Minibinder variants against a COQ10 START domain protein

The target is the coenzyme Q-binding protein COQ10 START domain-containing protein from Actinomycetota.

Target sequence: MPLIEETINVQMSTVELFPIISDFEKYPDMMADVKKVTILERGAGYTVSEWINEIDGRVIKWVEKDLIKPEENRIDFEQVKGDLKTFEGFWQLDEAGDDTKITFSISFEFGIPMLAPLLHPLLSKKLRENMKQMLADIKIKAEGQVAGIVE

Starting binder sequence: GLEEKAKRVKRAIKDLKALIKKYTAKAEAAEAELLISGGGDPALQKKFDSLENYVGNIKFDLSFLEEFYERVVARIENGETIDPDEEEEAALQ

Predicted structure:
């Protein structure tokens, strides 16, 4: 199962940043590649949501369950159903002085095992680029809020 | 090379289309069983849902494979002969 992991440093504290990362309904407002997020269910420490993203011109849809773990600065997620056979990962925020290091990790699998070696490099490349863009969009949003506070 | 990769991908596309046809027929048969039972049989509903989900996953894989094929063909039409994935792997060995 391919694993893709990307990181970015954000000039914001983990305490301030975690609410931004966990507010999934705001993702379409700050991320060009996230087209729509609809919360289907909210429970104690979790949400179930429907996602519509665009990755390299392809619309991808899925339903995702997120386990929100504020005391660990972590969100674990997995696909409940969607286009891929499996899709799961996490967000992890770690203190880096006054800043935060975000780690964004995704594992996925295609439905047909014989095709996986052929298709893994293609989707991994597209997904890595998408993940890098999402992290960059978060950085811009977060650092814009901090800049607005300074003065 | 790229021509050999294109042949393998084209064959895989043909195989997926056959698989979609096969499992679509199975899903339709399961749906007919469910309707004959009057609906609401949980085991028949689960059988139908599983088959329909599997067909959906195969269709997604196929659409991605067709995009990949178009890219390989375009590179061949541009005069490329070397598969960069094979070249990259060989360089790592």
């Amino acid at each position: 199962m391919p694993l893709i992991e990307e990181t970015i440093n954000v000039q914001m504290s983990t305490v301030e940043l975690f609410p931004i990362i966990s507010d999934f309904e705001k993702y379409p407002d700050m991320m060009a590649d996230v087209k729509k997020v609809t919360i289907l269910e909210r429970g104690a420490g979790y949400t179930v949501s429907e996602w519509i993203n665009e990755i390299d011109g392809r619309v991808i849809k899925w339903v995702e369950k997120d386990l929100i773990k504020p005391e660990e600065n972590r969100i674990d997620f997995e696909q409940v159903k969607g286009d891929l056979k499996t899709f799961e990962g996490f967000w992890q925020l770690d203190e880096a002085g006054d800043d935060t290091k975000i780690t964004f990790s995704i594992s996925f699998e295609f439905g047909i095992p014989m095709l996986a070696p052929l298709l893994h490099p293609l989707l991994s490349k597209k997904l890595r680029e998408n993940m890098k863009q999402m992290l960059a969009d978060i950085k811009i949003k977060a650092e814009g809020q901090v800049a607005g506070i300074v003065e | 090379g790229l021509e050999e990769k294109a042949k393998r991908v084209k064959r895989a596309i043909k195989d997926l289309k056959a698989l979609i046809k096969k499992y679509t027929a199975k899903a339709e048969a399961a749906e007919a069983e469910l309707l004959i039972s009057g609906g609401g049989d949980p085991a028949l509903q689960k059988k139908f849902d599983s088959l329909e989900n599997y067909v959906g996953n195969i269709k997604f894989d196929l659409s991605f494979l067709e995009e990949f094929y178009e890219r390989v063909v375009a590179r061949i039409e541009n005069g490329e002969t070397i598969d960069p994935d094979e070249e990259e792997e060989a360089a790592l060995q």

All structures and binding changes come from computational modelling of the interface, not from measurement.

1. Applied to the starting binder, L19K+F60Y is predicted to be highly detrimental to binding. Binder Leu19 only grazes target Ile112, while binder Phe60 rests against the target's loop residues Asp83 and Leu84. An added hydroxyl may fit poorly there, but the mutant has no reliable pose and the two effects cannot be separated. The starting binder remains the current lead.

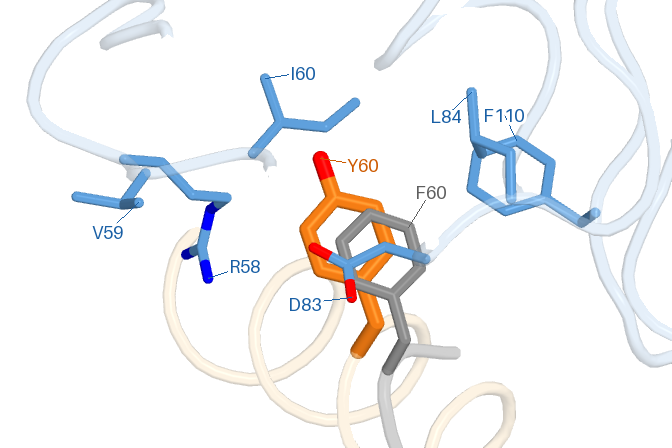
F60Y near target Arg58, Asp83 and Leu84, with the old side chain gray, the new one orange and target residues blue. Throughout, dashed lines are the polar contacts of just the one model drawn; the description keeps to bonds found in a majority of the models.

2. In silico, the affinity of I58F+S63Q declines relative to the current lead. Binder Ser63 hydrogen-bonds to target Arg58, and binder Ile58 lightly touches target Ile112. Both replacements are larger and may crowd these sites, although the mutant cannot be placed with confidence. Neither is kept.

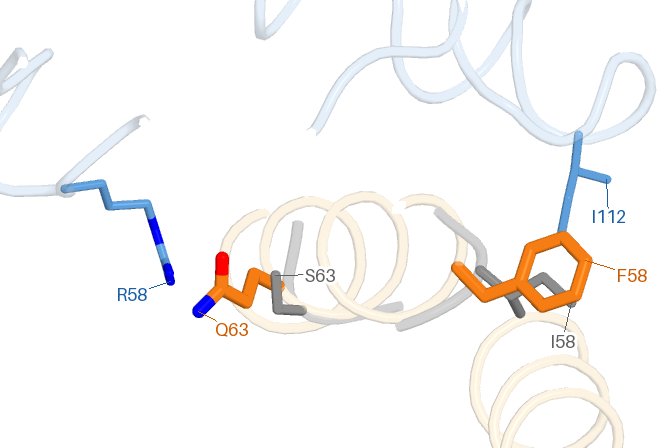
I58F+S63Q with target Arg58 and Ile112.

3. The modelled interaction of F64V+E67P roughly keeps the strength of the current lead. Binder Phe64 contacts target Arg58, Phe110, Leu119, Leu122, Leu123 and Lys126, of which valine retains Leu119 and Leu122. Proline removes binder Glu67's salt bridges to target Arg58 and Lys126, but also its like-charge approach to target Asp56. That relief and new packing elsewhere, on target Ile112, Leu115 and Leu119, may offset the losses. The lead is unchanged.

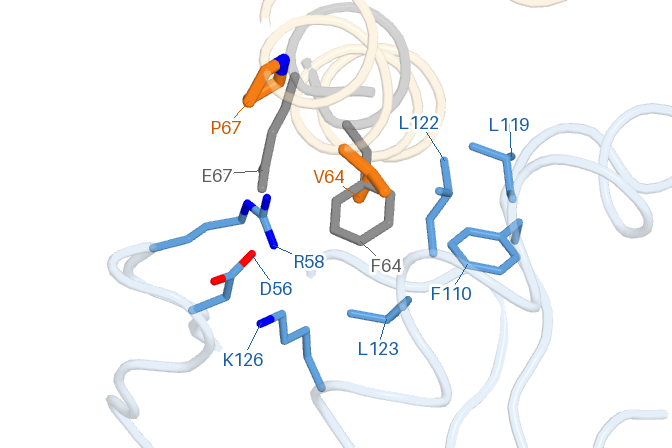
F64V+E67P with target Asp56, Arg58, Leu119, Leu122 and Lys126.

4. F68L is predicted to be highly beneficial for binding. Binder Phe68 lies against Leu118 and Leu122 on a helical part of the target, and leucine keeps only Leu118. Elsewhere, binder Arg71 gains a salt bridge to target Asp56, and binder Asp61 and Asp85 reach target Leu119 and Pro121, respectively, although binder Phe64 leaves target Phe110. The smaller hydrophobic side chain probably lets the binder settle more favorably. This mutant becomes the current lead.

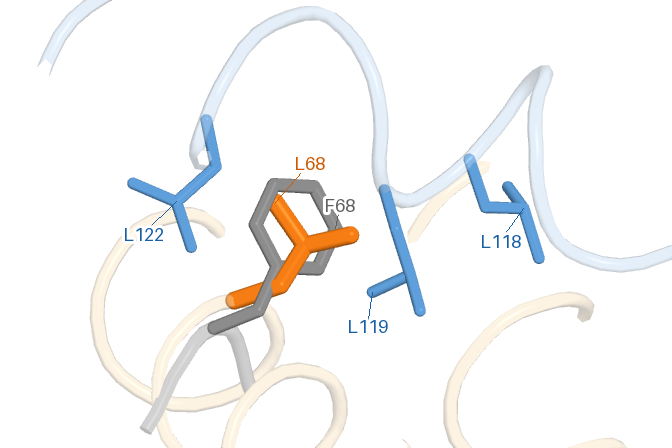
F68L with target Leu118, Leu119 and Leu122.

5. The computed affinity of D61N+L65E falls far below that of the current lead. Binder Asp61 hydrogen-bonds to the backbone of target Gly111 and Ile112, while binder Leu65 meets target Leu115 and Leu119. The mutant docks differently, with Asn61 bonding to target Ser22 and Glu65 lying against target Pro70 and Glu71. Losing a carboxylate at the loop and adding one among leucines plausibly disfavors the original site. Both mutations are dropped.

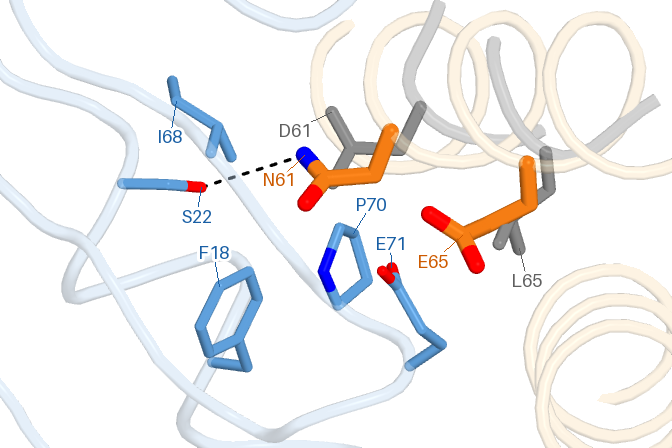
D61N+L65E near target Ser22, Pro70 and Glu71, with the old binder laid onto the new pose.

6. The predicted interaction of F60Y+E67V loses much strength against the current lead. The mutations alter the binder ring facing target Asp83 and Leu84 and remove the charge that pairs with target Arg58 and Lys126. No dependable pose emerges, and the lead stands. F60Y also appears in mutant 1, which casts suspicion on tyrosine without isolating it.

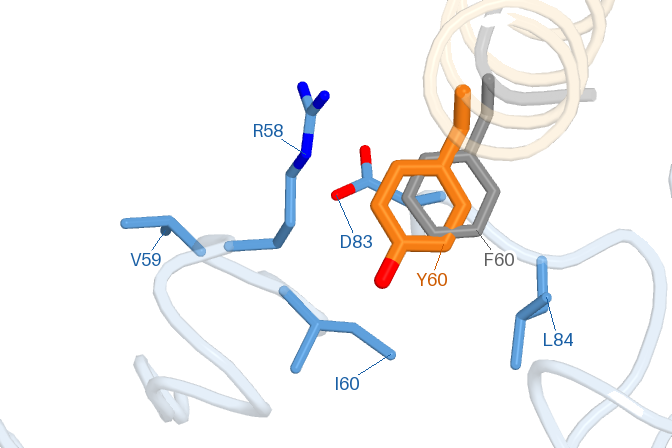
F60Y with target Arg58, Ile60, Asp83 and Leu84.

7. Applied to the current lead, I58K+F64A is predicted to harm binding severely. Binder Ile58 sits against target Ile112, and binder Phe64 against target Arg58, Leu122, Leu123 and Lys126. Lysine would bring charge to a nonpolar contact, and alanine would leave space unfilled. Either could matter, but the mutant's placement is uncertain. It is set aside.

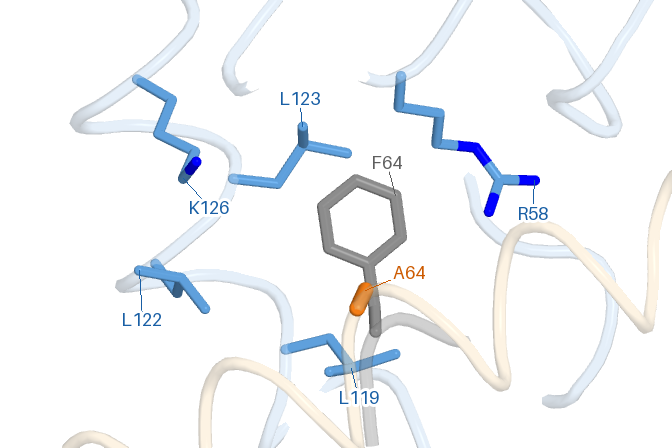
F64A with target Arg58, Leu119, Leu122, Leu123 and Lys126.

8. In silico, N57H+R71A has lower affinity than the current lead. Binder Asn57 hydrogen-bonds to the backbone of target Gly82 and Asp83, whereas histidine keeps only the Asp83 bond and leans on target Lys85. Alanine gives up binder Arg71's salt bridge to target Asp56 and its packing against target Leu122. Either lost polar interaction could explain the decline, and neither mutation is retained.

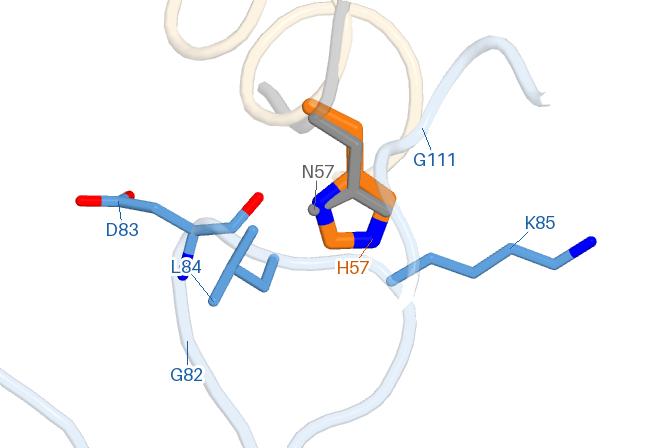
N57H with target Gly82, Asp83, Leu84 and Lys85.

9. The modelled interaction of Y54F+L68F is far weaker than that of the current lead. Binder Tyr54 contacts target Ile112, but Phe54 has no stable partner. Restored Phe68 regains target Leu122, while binder Asp61, Glu67 and Asp85 lose their packing on target Leu119, Leu122 and Pro121, respectively. Given mutant 4, the reversal probably contributes, though Y54F may too. The lead keeps Tyr54 and Leu68.

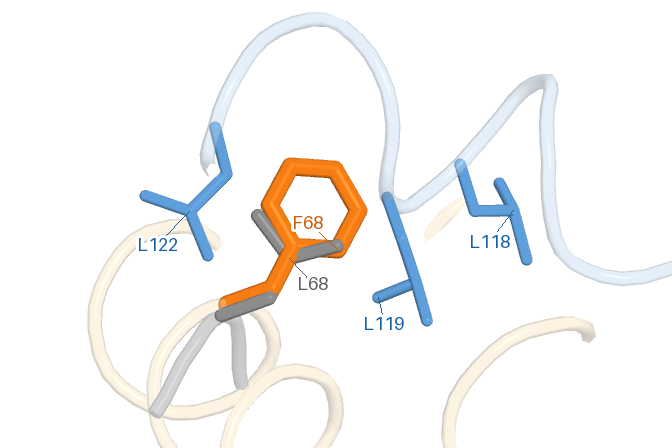
L68F with target Leu118, Leu119 and Leu122.

10. D61V+E67K is predicted to be strongly detrimental to binding. A valine side chain cannot reproduce binder Asp61's hydrogen bonds to the target backbone, and lysine in place of binder Glu67 would face the positive target residues Arg58 and Lys126. These explanations rest on the lead's structure, since the mutant has no trustworthy pose. It is not carried forward.

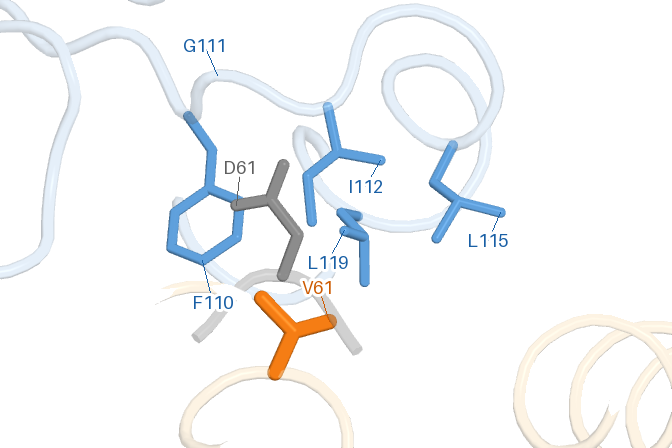
D61V with target Phe110, Gly111, Ile112 and Leu119.

11. The computed affinity of F64V+D85A improves over the current lead. Binder Val64 keeps target Arg58 and trades Leu122, Leu123 and Lys126 for Leu119, while Ala85, in the binder's third helix, loses contact with target Pro121. Binder Asn57 adds a bond to the backbone of target Leu84, and binder Phe60 reaches target Arg58 and Leu123. Less bulk at position 64 may let these neighbors approach, but neither mutation is tested alone. The pair enters the current lead.

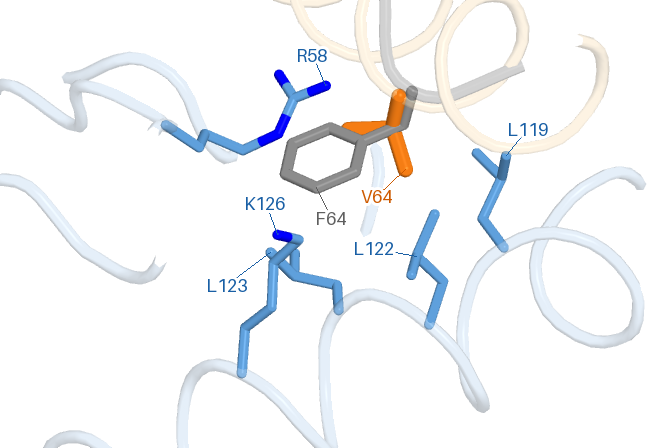
F64V with target Arg58, Leu119, Leu122 and Leu123.

12. The predicted interaction of F60D+D61E weakens greatly against the current lead. Binder Phe60 spans target Arg58, Ile60, Asp83, Leu84 and Leu123, so aspartate would sacrifice broad packing and put a like charge beside Asp83. Glutamate preserves binder Asp61's charge but may be too long for the same backbone bonds. No reliable pose is available to check either idea, and the lead holds.

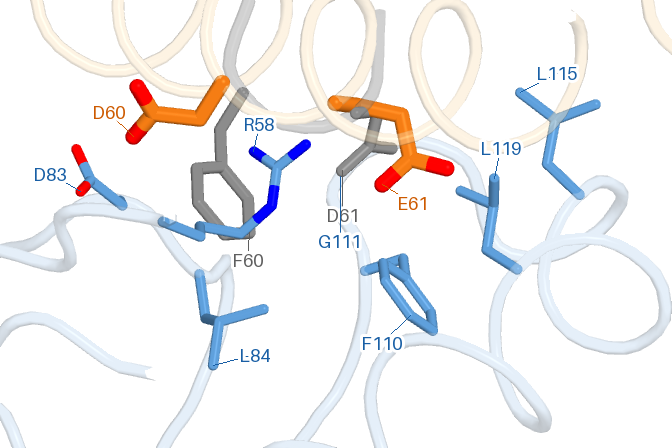
F60D+D61E laid onto the earlier design's pose, with target Asp83, Leu84, Phe110 and Gly111.

13. Applied to the current lead, V64S+L65I is predicted to impair binding greatly. Both binder positions still touch target Leu119, but Ser64 loses valine's packing on target Arg58, and binder Ser63 loses its backbone hydrogen bond to that residue. A small polar side chain may suit this largely nonpolar site poorly, though the modest contact changes do not fully explain so large a drop. The mutant is discarded.

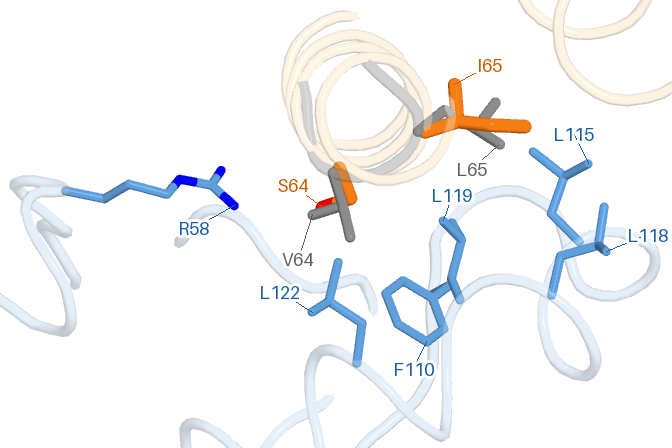
V64S+L65I with target Arg58, Leu115 and Leu119.

14. In silico, the affinity of L16F+D61A drops steeply relative to the current lead. Leu16, in the binder's first helix, rests on target Leu115, where a ring may be too bulky. Alanine removes the binder carboxylate that engages target Gly111 and Ile112. The mutant's binding mode is unresolved, as is each mutation's share, and neither is adopted.

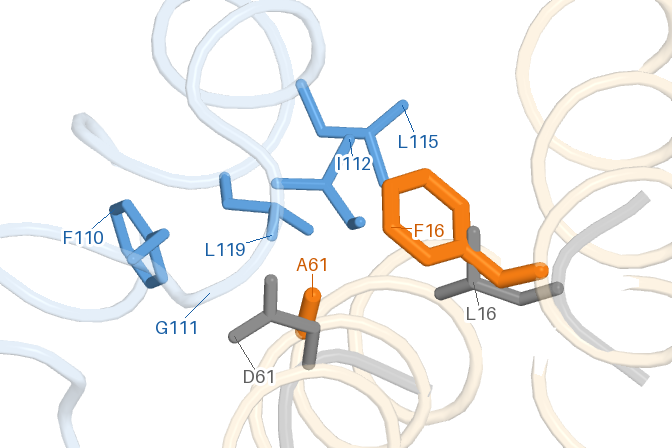
L16F+D61A laid onto the earlier design's pose, with target Gly111, Ile112 and Leu115.

15. The modelled interaction of D61L loses a great deal of strength against the current lead. Binder Asp61 nestles against target Phe110, Gly111 and Leu119 while bonding to the backbone of Gly111 and Ile112. Leucine has a similar branched shape but cannot accept those bonds, and no convincing pose results. This single mutation suggests that the loop needs a polar partner despite its hydrophobic side chains. Asp61 stays.

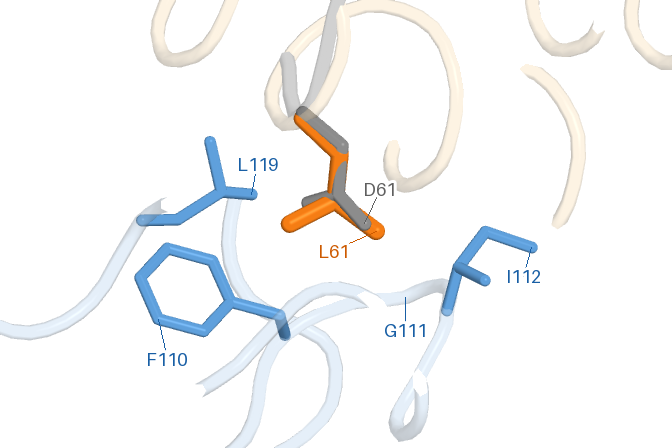
D61L laid onto the earlier design's pose, with target Phe110, Gly111, Ile112 and Leu119.

16. G56R+V64L is predicted to be beneficial for binding. Binder Gly56 scarcely reaches target Asp83, whereas arginine forms a salt bridge with it, hydrogen-bonds to the backbone of target Lys61 and contacts target Gly82, despite the nearby positive charge of target Lys81. Binder Leu64 keeps target Arg58 and Leu119 and adds Phe110 and Leu123, while binder Phe60 gives up Leu123. Both the new polar contacts and the fuller packing may contribute. This mutant becomes the current lead.

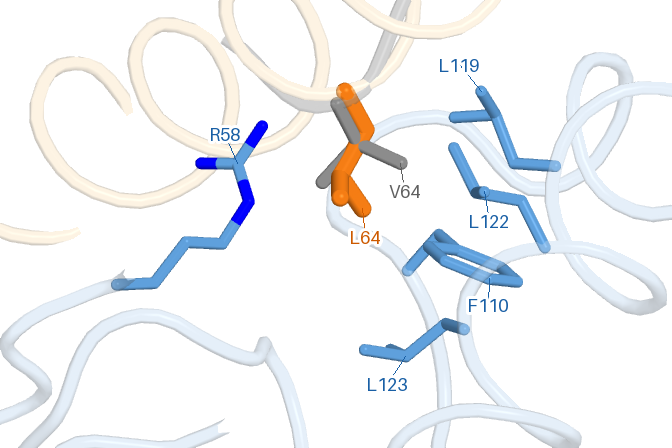
V64L with target Arg58, Phe110, Leu119 and Leu123.

The best design overall is mutant 16, which carries G56R+F64L+F68L+D85A relative to the start. It is predicted to bind far better than the starting binder, and its interface is modelled with confidence.

Final sequence: GLEEKAKRVKRAIKDLKALIKKYTAKAEAAEAELLISGGGDPALQKKFDSLENYVRNIKFDLSLLEELYERVVARIENGETIDPAEEEEAALQ

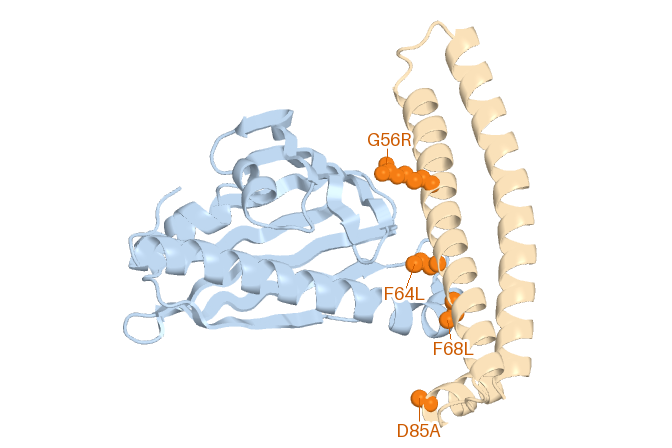
The final complex, with the target pale blue, the binder pale orange and the side chains that differ from the start as orange spheres.

The predictions favor an interface carried by the binder's second helix, with short polar side chains bonding to the backbone of target loops. Binder Asp61, facing target Gly111 and Ile112, is the clearest case, since every mutant that replaces it fares far worse. Binder Asn57 appears to play a similar part at target Gly82 through Leu84.

The target's nonpolar surface favors medium-sized aliphatic residues at binder positions 64, 65 and 68, with the firmest evidence for Leu68. Binder Phe60 covers target Asp83 and Leu84, while binder Leu16, Tyr54 and Ile58 pack around target Ile112 and Leu115. Binder Ser63 hydrogen-bonds to target Arg58, and binder Arg56, Glu67 and Arg71 supply complementary charges, although none is tested alone and Glu67 is lost without net cost in one mutant.

The predictions argue most directly against leucine at binder position 61 and phenylalanine at 68. Paired mutations also suggest avoiding tyrosine or aspartate at 60, alanine or serine at 64, and charge at 58 or 65.